User: The target is an EfeO-type cupredoxin-like domain-containing protein from Pseudomonadota, and the binder is a nanobody.

Target: MRWLLAAVLLAWSAAAAADMPTFTLTFKPDGTFEPARLEVPAGRFKIELINESNEPVEFESLPLRKEKVLGPGVKSFVVITISRPGEYPFFDDFHQQVRGTLVVKPE

Starting binder: QLQLVESGGGLVQAGGSLRLSCTASGSTYFIGWFRQGPGKEREFVAVIFVSGGSTYYVDSVKGRFTISRDNAKNTLYLQMNSLKSEDTAVYYCAAVADSDPGRKYWGKGTRVTVSS

Predicted structure:
Amino acid sequence: MRWLLAAVLLAWSAAAAADMPTFTLTFKPDGTFEPARLEVPAGRFKIELINESNEPVEFESLPLRKEKVLGPGVKSFVVITISRPGEYPFFDDFHQQVRGTLVVKPE
Amino acid sequence: QLQLVESGGGLVQAGGSLRLSCTASGSTYFIGWFRQGPGKEREFVAVIFVSGGSTYYVDSVKGRFTISRDNAKNTLYLQMNSLKSEDTAVYYCAAVADSDPGRKYWGKGTRVTVSS
């Protein structure tokens, strides 16, 4: 009985660690986003943030209340939980004319 | 809760100089300046990253503005030289706190007016 319970717990831990969808948003050297429209499922997900530029950049979304500043050449991430499908704008506060859209699809 | 207090704004003639100060109540990852001119959106001006001391400027101020820090006073400076009428704006101190690295904190702003 103790052996079977330990095996079940290990299986649960491995499954939980492997299940978060991950997407990539890159800040290009020309000060633009790649991609400008990022499609994601509703739920909990990670966006990996890659600053390929030699300038500071930021992922900022006011409706999601989420922001992350990145120094030059830095990699980081944000974790977002959102249940409501829709289009959620984001921008780089260091290059405010550069904007993108997080497109949250129904699960 | 990071607090930022700006000072040093005022009226200056074109070609003149002005130094802005910003005192932070806590430790910062980066600290810098944004500005909002009349009828314009807020724009980035300059930033210094505490680790390594790297500085970055918007192109329109390069060679005229210098950002610096006094670590002992936890105070940021913006030396503004060769001021132009388009530098007229409310200047905001902004920082990311080490204790809350996902968000920018903002001062109330200090007004700079450059007369021709």
């Amino acid at each position: 009985m103790r052996w079977l319970l330990a095996a079940v717990l290990l299986a649960w831990s491995a499954a939980a660690a492997a299940d978060m969808p991950t997407f990539t948003l890159t800040f290009k050297p020309d000060g633009t986003f790649e991609p400008a429209r990022l499609e994601v499922p509703a739920g909990r997900f990670k966006i990996e943030l890659i600053n390929e530029s030699n300038e500071p950049v930021e992922f900022e979304s006011l409706p999601l209340r989420k922001e992350k500043v990145l120094g030059p050449g830095v990699k980081s991430f944000v974790v977002i939980t959102i249940s409501r499908p829709g289009e959620y704008p984001f921008f780089d506060d260091f290059h405010q004319q550069v904007r993108g859209t997080l497109v949250v699809k129904p699960e | 809760q990071l607090q930022l207090v700006e000072s040093g704004g005022g009226l200056v003639q074109a070609g003149g100089s002005l130094r802005l100060s910003c005192t932070a109540s806590g430790s910062t990852y980066f600290i810098g300046w944004f500005r909002q001119g009349p009828g314009k959106e807020r724009e980035f001006v300059a930033v210094i990253f505490v680790s390594g001391g790297s500085t970055y400027y918007v192109d329109s101020v390069k060679g005229r503005f210098t950002i610096s820090r006094d670590n002992a006073k936890n105070t940021l400076y913006l030396q503004m030289n060769s001021l132009k009428s388009e530098d007229t704006a409310v200047y905001y101190c902004a920082a990311v706190a080490d204790s809350d690295p996902g968000r920018k904190y903002w001062g109330k702003g200090t007004r700079v007016t450059v007369s021709s």

What is the site like?

Advisor: Numbered sequentially along each chain, without an antibody scheme, the target offers acidic Glu58, Glu60 and Glu67 on strands, alongside Val69 and Arg99. Its loops contribute Glu55, Pro56, Gly71, Pro72, Asp93 and Phe94. All structures and binding outcomes here come from computation, not measurement.

User: Each design is compared with its parent, the best so far. How does glutamate in place of the binder's Tyr56 look for binding?

Advisor: Poor; predicted binding deteriorates sharply. Tyr56, at the edge of CDR2, rests against the target's Glu55, Pro56 and Pro72, whereas the mutant has no reliable placement. Glutamate probably covers the prolines poorly and repels Glu55.

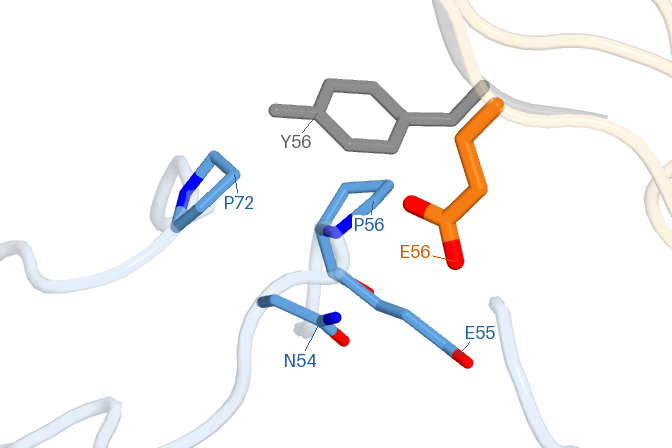
Glutamate (orange) in place of Tyr56 (gray), laid onto the parent's pose, with target Asn54, Glu55, Pro56 and Pro72 (blue). Throughout, dashed lines are the polar contacts of just the one model drawn; the discussion ignores those that don't recur across predictions.

User: Does tyrosine in place of Lys104 impair binding?

Advisor: Yes, predicted binding is severely impaired. Lys104 in CDR3 forms salt bridges with the target's Glu58, Glu60, Glu67 and Asp93, plus a backbone hydrogen bond to Glu67. With tyrosine, no convincing complex emerges, plausibly because a neutral ring cannot balance that clustered negative charge.

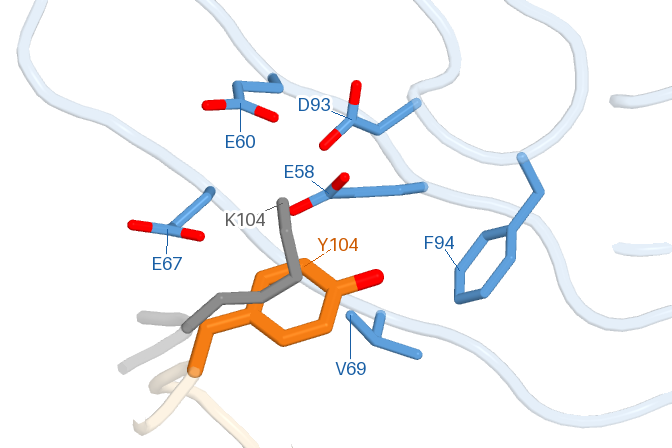
Tyrosine in place of Lys104, with target Glu58, Glu60, Glu67 and Asp93.

User: I'm tempted to drop lysine in place of Phe30. Would I miss a better binder?

Advisor: No, drop it; modelled binding declines steeply. Phe30 in CDR1 lies against the target's Val69 and Phe94, and the lysine design finds no dependable fit. Burying a charge between those nonpolar side chains is likely costly.

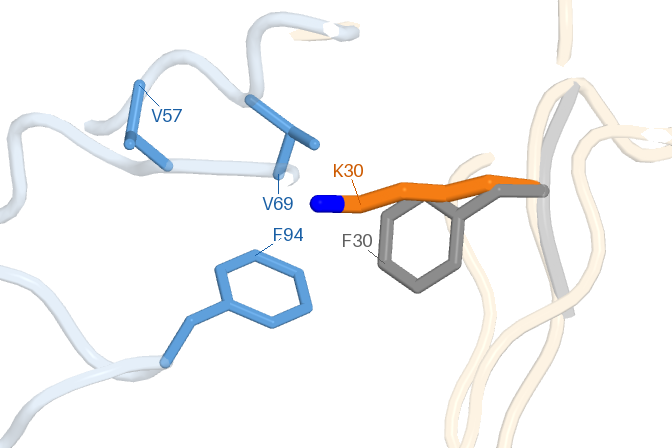
Lysine in place of Phe30, on the parent's pose, with target Val57, Val69 and Phe94.

User: Does glutamate in place of Phe30 make the binder stick better?

Advisor: No, it makes predicted binding far worse. The ring that meets target Val69 and Phe94 is gone, and the binder's position is again uncertain. Since both charges fare badly, this patch seems to need a nonpolar partner.

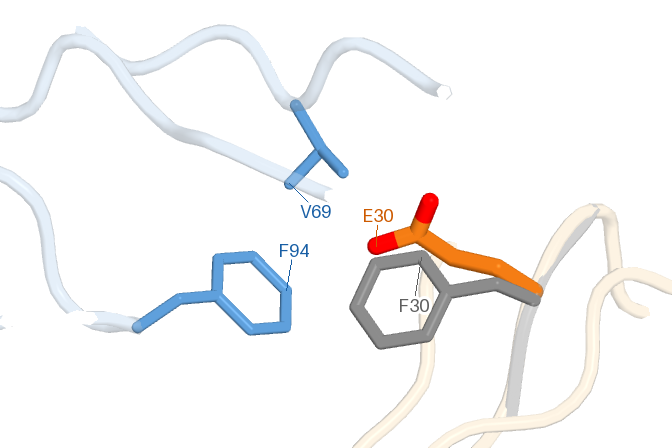
Glutamate in place of Phe30, on the parent's pose, with target Val69 and Phe94.

User: How does glycine in place of Ala97, with phenylalanine in place of Lys104, look?

Advisor: Poor; computed binding deteriorates greatly, with no trustworthy arrangement of the complex. Ala97 in CDR3 has no lasting target contact, while phenylalanine cannot make Lys104's salt bridges. The lost charge is a plausible cause, but glycine could also loosen the loop, and this design cannot separate them.

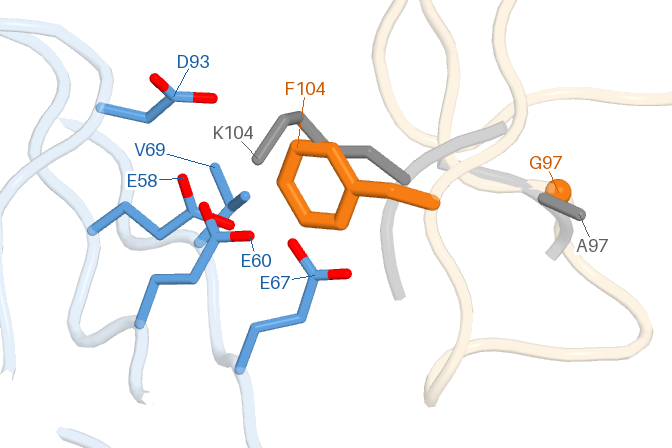
Glycine in place of Ala97 and phenylalanine in place of Lys104, on the parent's pose, with target Glu58, Glu60, Glu67 and Asp93.

User: Does glycine in place of Ser99 impair binding?

Advisor: No; predicted binding is left about intact. Neither residue at this CDR3 position keeps in contact with the target, which may explain the indifference. The starting binder remains the parent.

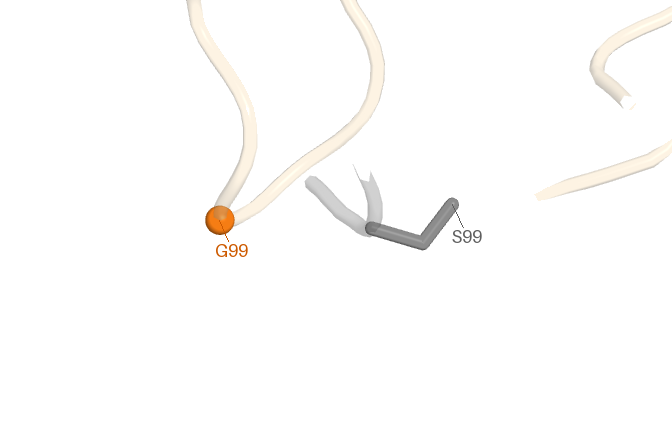
Glycine in place of Ser99, with the parent laid onto the new pose and no target residue close enough to draw.

User: Would dropping aspartate in place of Tyr56 mean missing a better binder?

Advisor: No, drop it; binding is expected to decline heavily. Like glutamate, aspartate leaves the binder without a credible placement. It trades the ring lying over target Pro56 and Pro72 for a short acid, probably unwelcome beside Glu55.

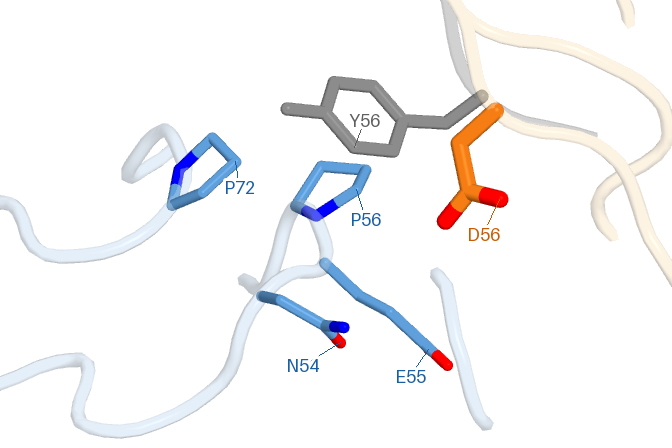
Aspartate in place of Tyr56, on the parent's pose, with target Asn54, Glu55, Pro56 and Pro72.

User: Does methionine in place of Tyr56, with tyrosine in place of Lys104, make the binder stick better?

Advisor: No, modelled binding is far worse, and the complex is poorly defined. The binder gives up both its ring against the target's prolines and its charge at the acidic cluster. Tyrosine at 104 is very damaging alone, so methionine's effect is unknown.

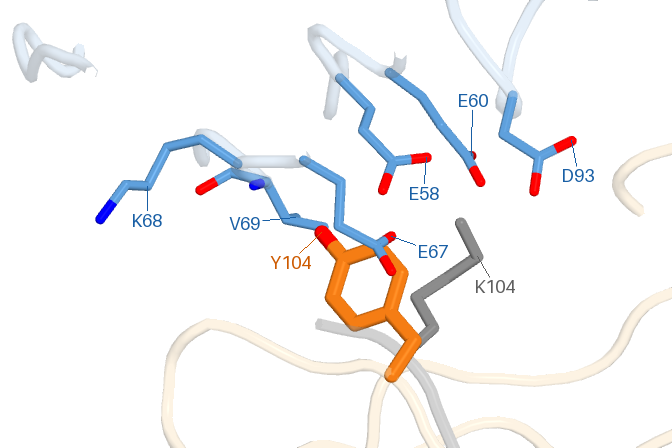
Tyrosine in place of Lys104 in the double mutant, on the parent's pose, with target Glu58, Glu60, Glu67 and Asp93.

User: How does methionine in place of Phe30 look for binding?

Advisor: Promising: predicted binding improves, and this design becomes the parent. Phenylalanine touches target Val69 and Phe94, while methionine keeps only Phe94. The contacts alone don't explain the gain, though a flexible nonpolar chain may fit more comfortably than a rigid ring.

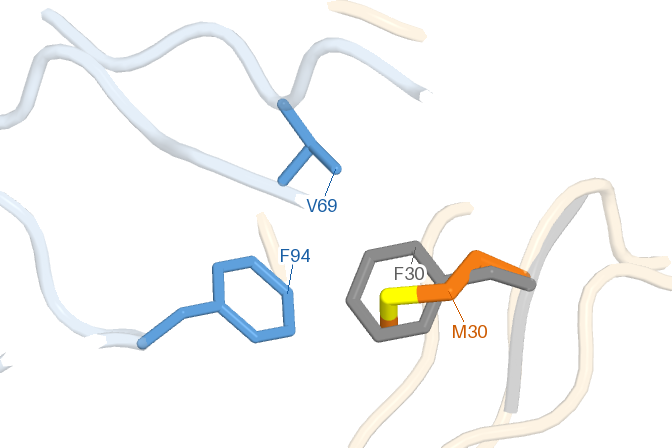
Methionine in place of Phe30, with target Val69 and Phe94.

User: Does arginine in place of Tyr29 impair binding?

Advisor: Yes, computed binding is badly impaired. Tyr29 in CDR1 only grazes target Gly71, and arginine holds no steady contact. Elsewhere, the binder's Met30 and Val47 gain contact with target Val69 and Pro56 respectively, while its Lys104 leaves Val69. These shifts hardly explain so large a loss; tyrosine may help shape the loop.

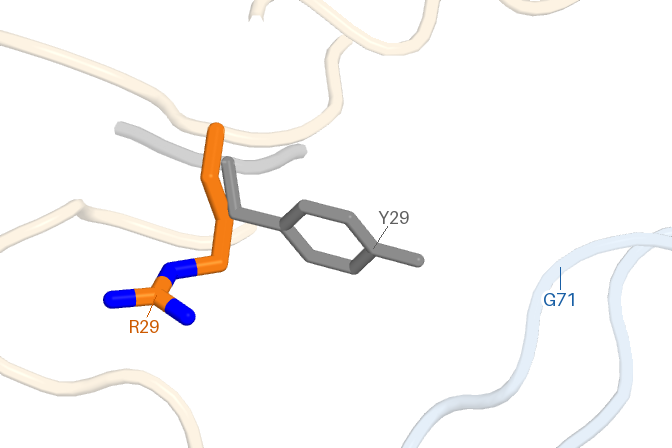
Arginine in place of Tyr29, with target Gly71.

User: I'm tempted to drop tryptophan in place of Phe49. Would I lose a better binder?

Advisor: No, drop it; predicted binding declines. Either ring at this CDR2 position meets target Pro56 and Gly71, and the binder's Gly102 even gains a backbone hydrogen bond with target Val69. The contacts leave the decline unexplained, but tryptophan may be too bulky here.

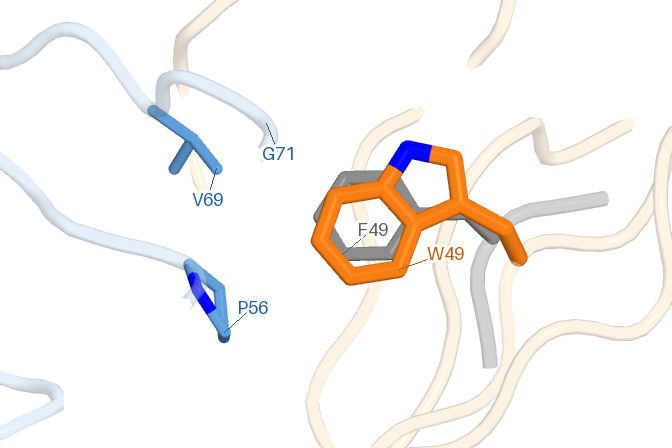
Tryptophan in place of Phe49, with target Pro56, Val69 and Gly71.

User: Does tyrosine in place of Val96 make the binder stick better?

Advisor: No, it makes modelled binding worse. Tyrosine keeps this CDR3 position against target Val69 and adds a hydrogen bond to Glu58. The binder's Tyr29 and Met30 also reach Val69, but its Arg103 and Lys104 lose their packing against target Glu67 and Val69 respectively. The larger side chain may disturb CDR3 more than the new bond repays.

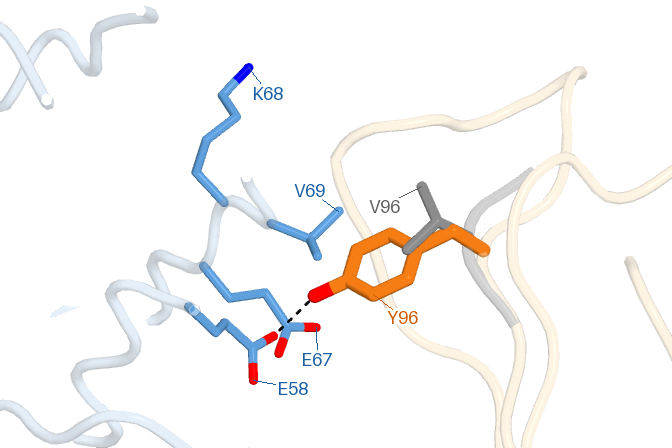
Tyrosine in place of Val96, with target Glu58, Glu67, Lys68 and Val69.

User: How does phenylalanine in place of Tyr56, with aspartate in place of Pro101, look?

Advisor: Promising: computed binding improves, and both mutations join Met30 in the parent. Phe56 retains tyrosine's contacts with target Glu55, Pro56 and Pro72, so the hydroxyl seems dispensable. In CDR3, Pro101 brushes target Lys68, and aspartate brushes both Glu67 and Lys68. A less polar ring or a weak attraction to Lys68 could help, but neither mutation can be credited alone.

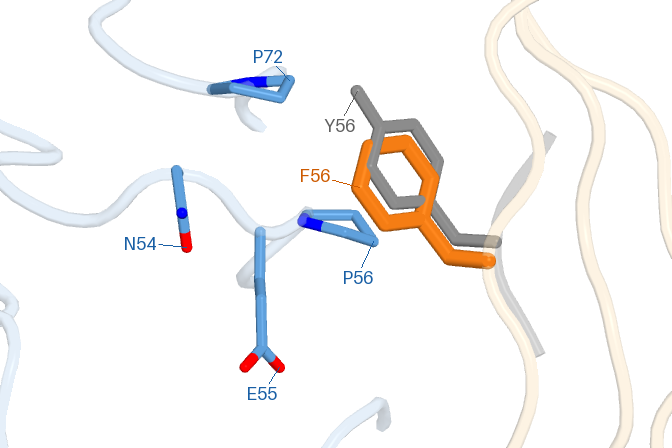
Phenylalanine in place of Tyr56, with target Asn54, Glu55, Pro56 and Pro72.

User: Does tyrosine in place of Met30 impair binding?

Advisor: Yes, predicted binding is greatly impaired. Tyrosine reaches target Val69 as well as Phe94, but packing is lost between binder Phe34 and target Phe94, binder Arg103 and target Glu67, and binder Lys104 and target Val69. A rigid ring with a polar tip may displace its neighbours.

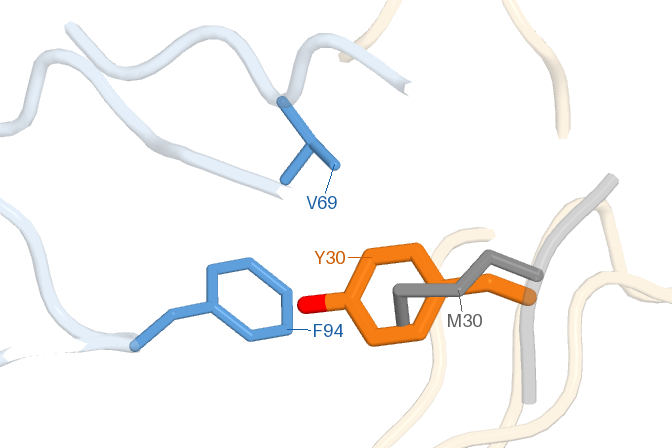
Tyrosine in place of Met30, with target Val69 and Phe94.

User: If I drop isoleucine in place of Phe49, do I miss a better binder?

Advisor: Yes, keep it; it is predicted to bind better and becomes the parent. Phenylalanine lies against target Pro56 and Gly71, whereas isoleucine meets Pro72. The binder's Met30 also shifts from target Phe94 to Pro56 and Val69. The smaller branched side chain may make room for methionine while preserving nonpolar contact.

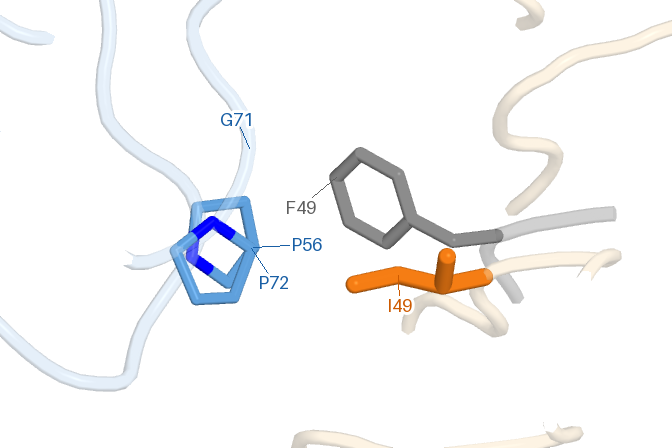
Isoleucine in place of Phe49, with target Pro56, Gly71 and Pro72.

User: Does arginine in place of Asp101 make the binder stick better?

Advisor: No, modelled binding stays roughly where it is, so the parent keeps Asp101. Aspartate only skims target Glu67 and Lys68, while arginine makes a backbone hydrogen bond with Val69, and binder Met30 regains target Phe94. However, binder Gly102 and Lys104 lose their backbone bonds to Val69 and Glu67 respectively. The changes may cancel, and charge at 101 appears to matter little.

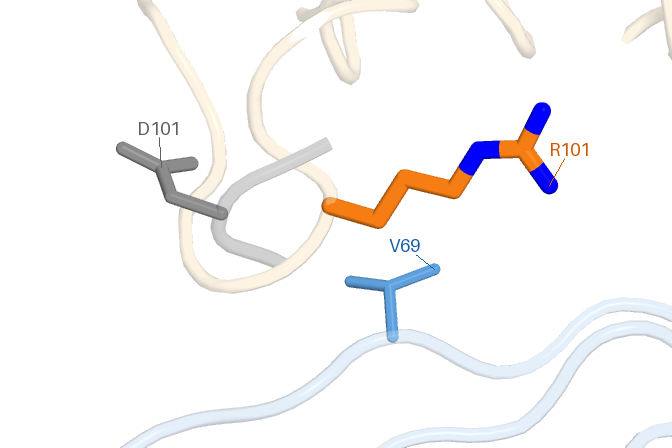
Arginine in place of Asp101, with target Val69.

User: How does serine in place of Ile49 look for binding?

Advisor: Poor; predicted binding deteriorates. Serine loses isoleucine's contact with target Pro72, and binder Met30 loses target Val69, although binder Phe56 picks up target Asn54. A small polar residue probably leaves this space underfilled.

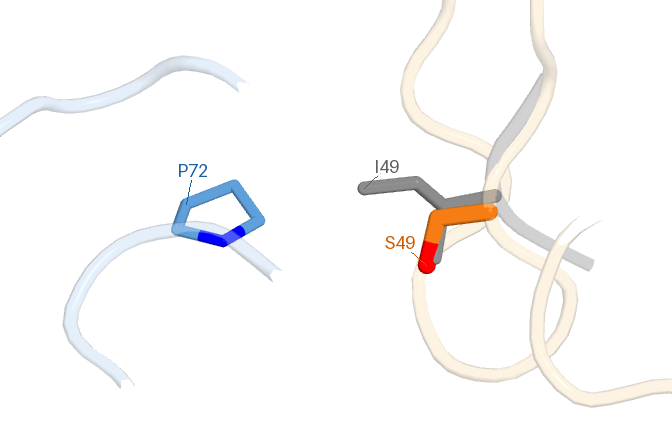
Serine in place of Ile49, with target Pro72.

User: Which design ranks best overall?

Advisor: The one with methionine in place of Phe30, isoleucine in place of Phe49, phenylalanine in place of Tyr56 and aspartate in place of Pro101. Its predicted binding is far better than the starting binder's, and its interface is modelled with confidence.

Final binder: QLQLVESGGGLVQAGGSLRLSCTASGSTYMIGWFRQGPGKEREFVAVIIVSGGSTFYVDSVKGRFTISRDNAKNTLYLQMNSLKSEDTAVYYCAAVADSDDGRKYWGKGTRVTVSS

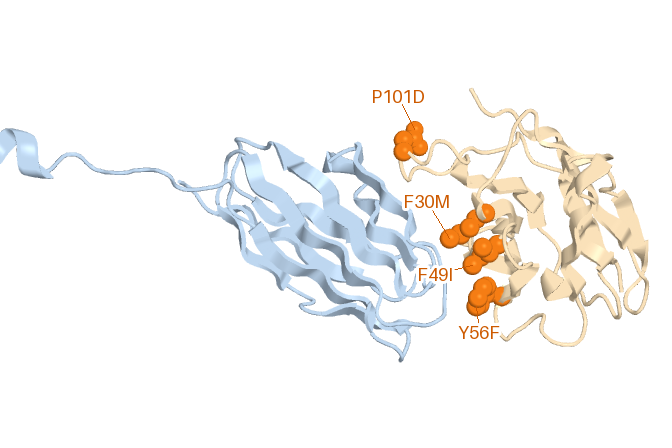
The whole final complex, with the target pale blue, the binder pale orange and the side chains that differ from the start as orange spheres.

User: What does this target want from a binder?

Advisor: The predictions favor a positive charge at binder position 104, where lysine bridges the target's Glu58, Glu60, Glu67 and Asp93. They also favor nonpolar side chains of the right size: flexible Met30 against target Pro56 and Val69, compact Val96 against Val69, medium-sized Ile49 against Pro72, and aromatic Phe56 across Glu55 and both prolines.

The binder's framework adds Phe34 and Phe44 against target Phe94, and salt bridges from Glu41 and Arg42 to target Arg99 and Asp93 respectively, though no design varies these. Binder positions 99 and 101 appear more tolerant.

On the binder, the predictions argue against aromatics at 104, acids at 56, a charge or tyrosine at 30, arginine at 29, tyrosine at 96, and either bulky tryptophan or small polar serine at 49.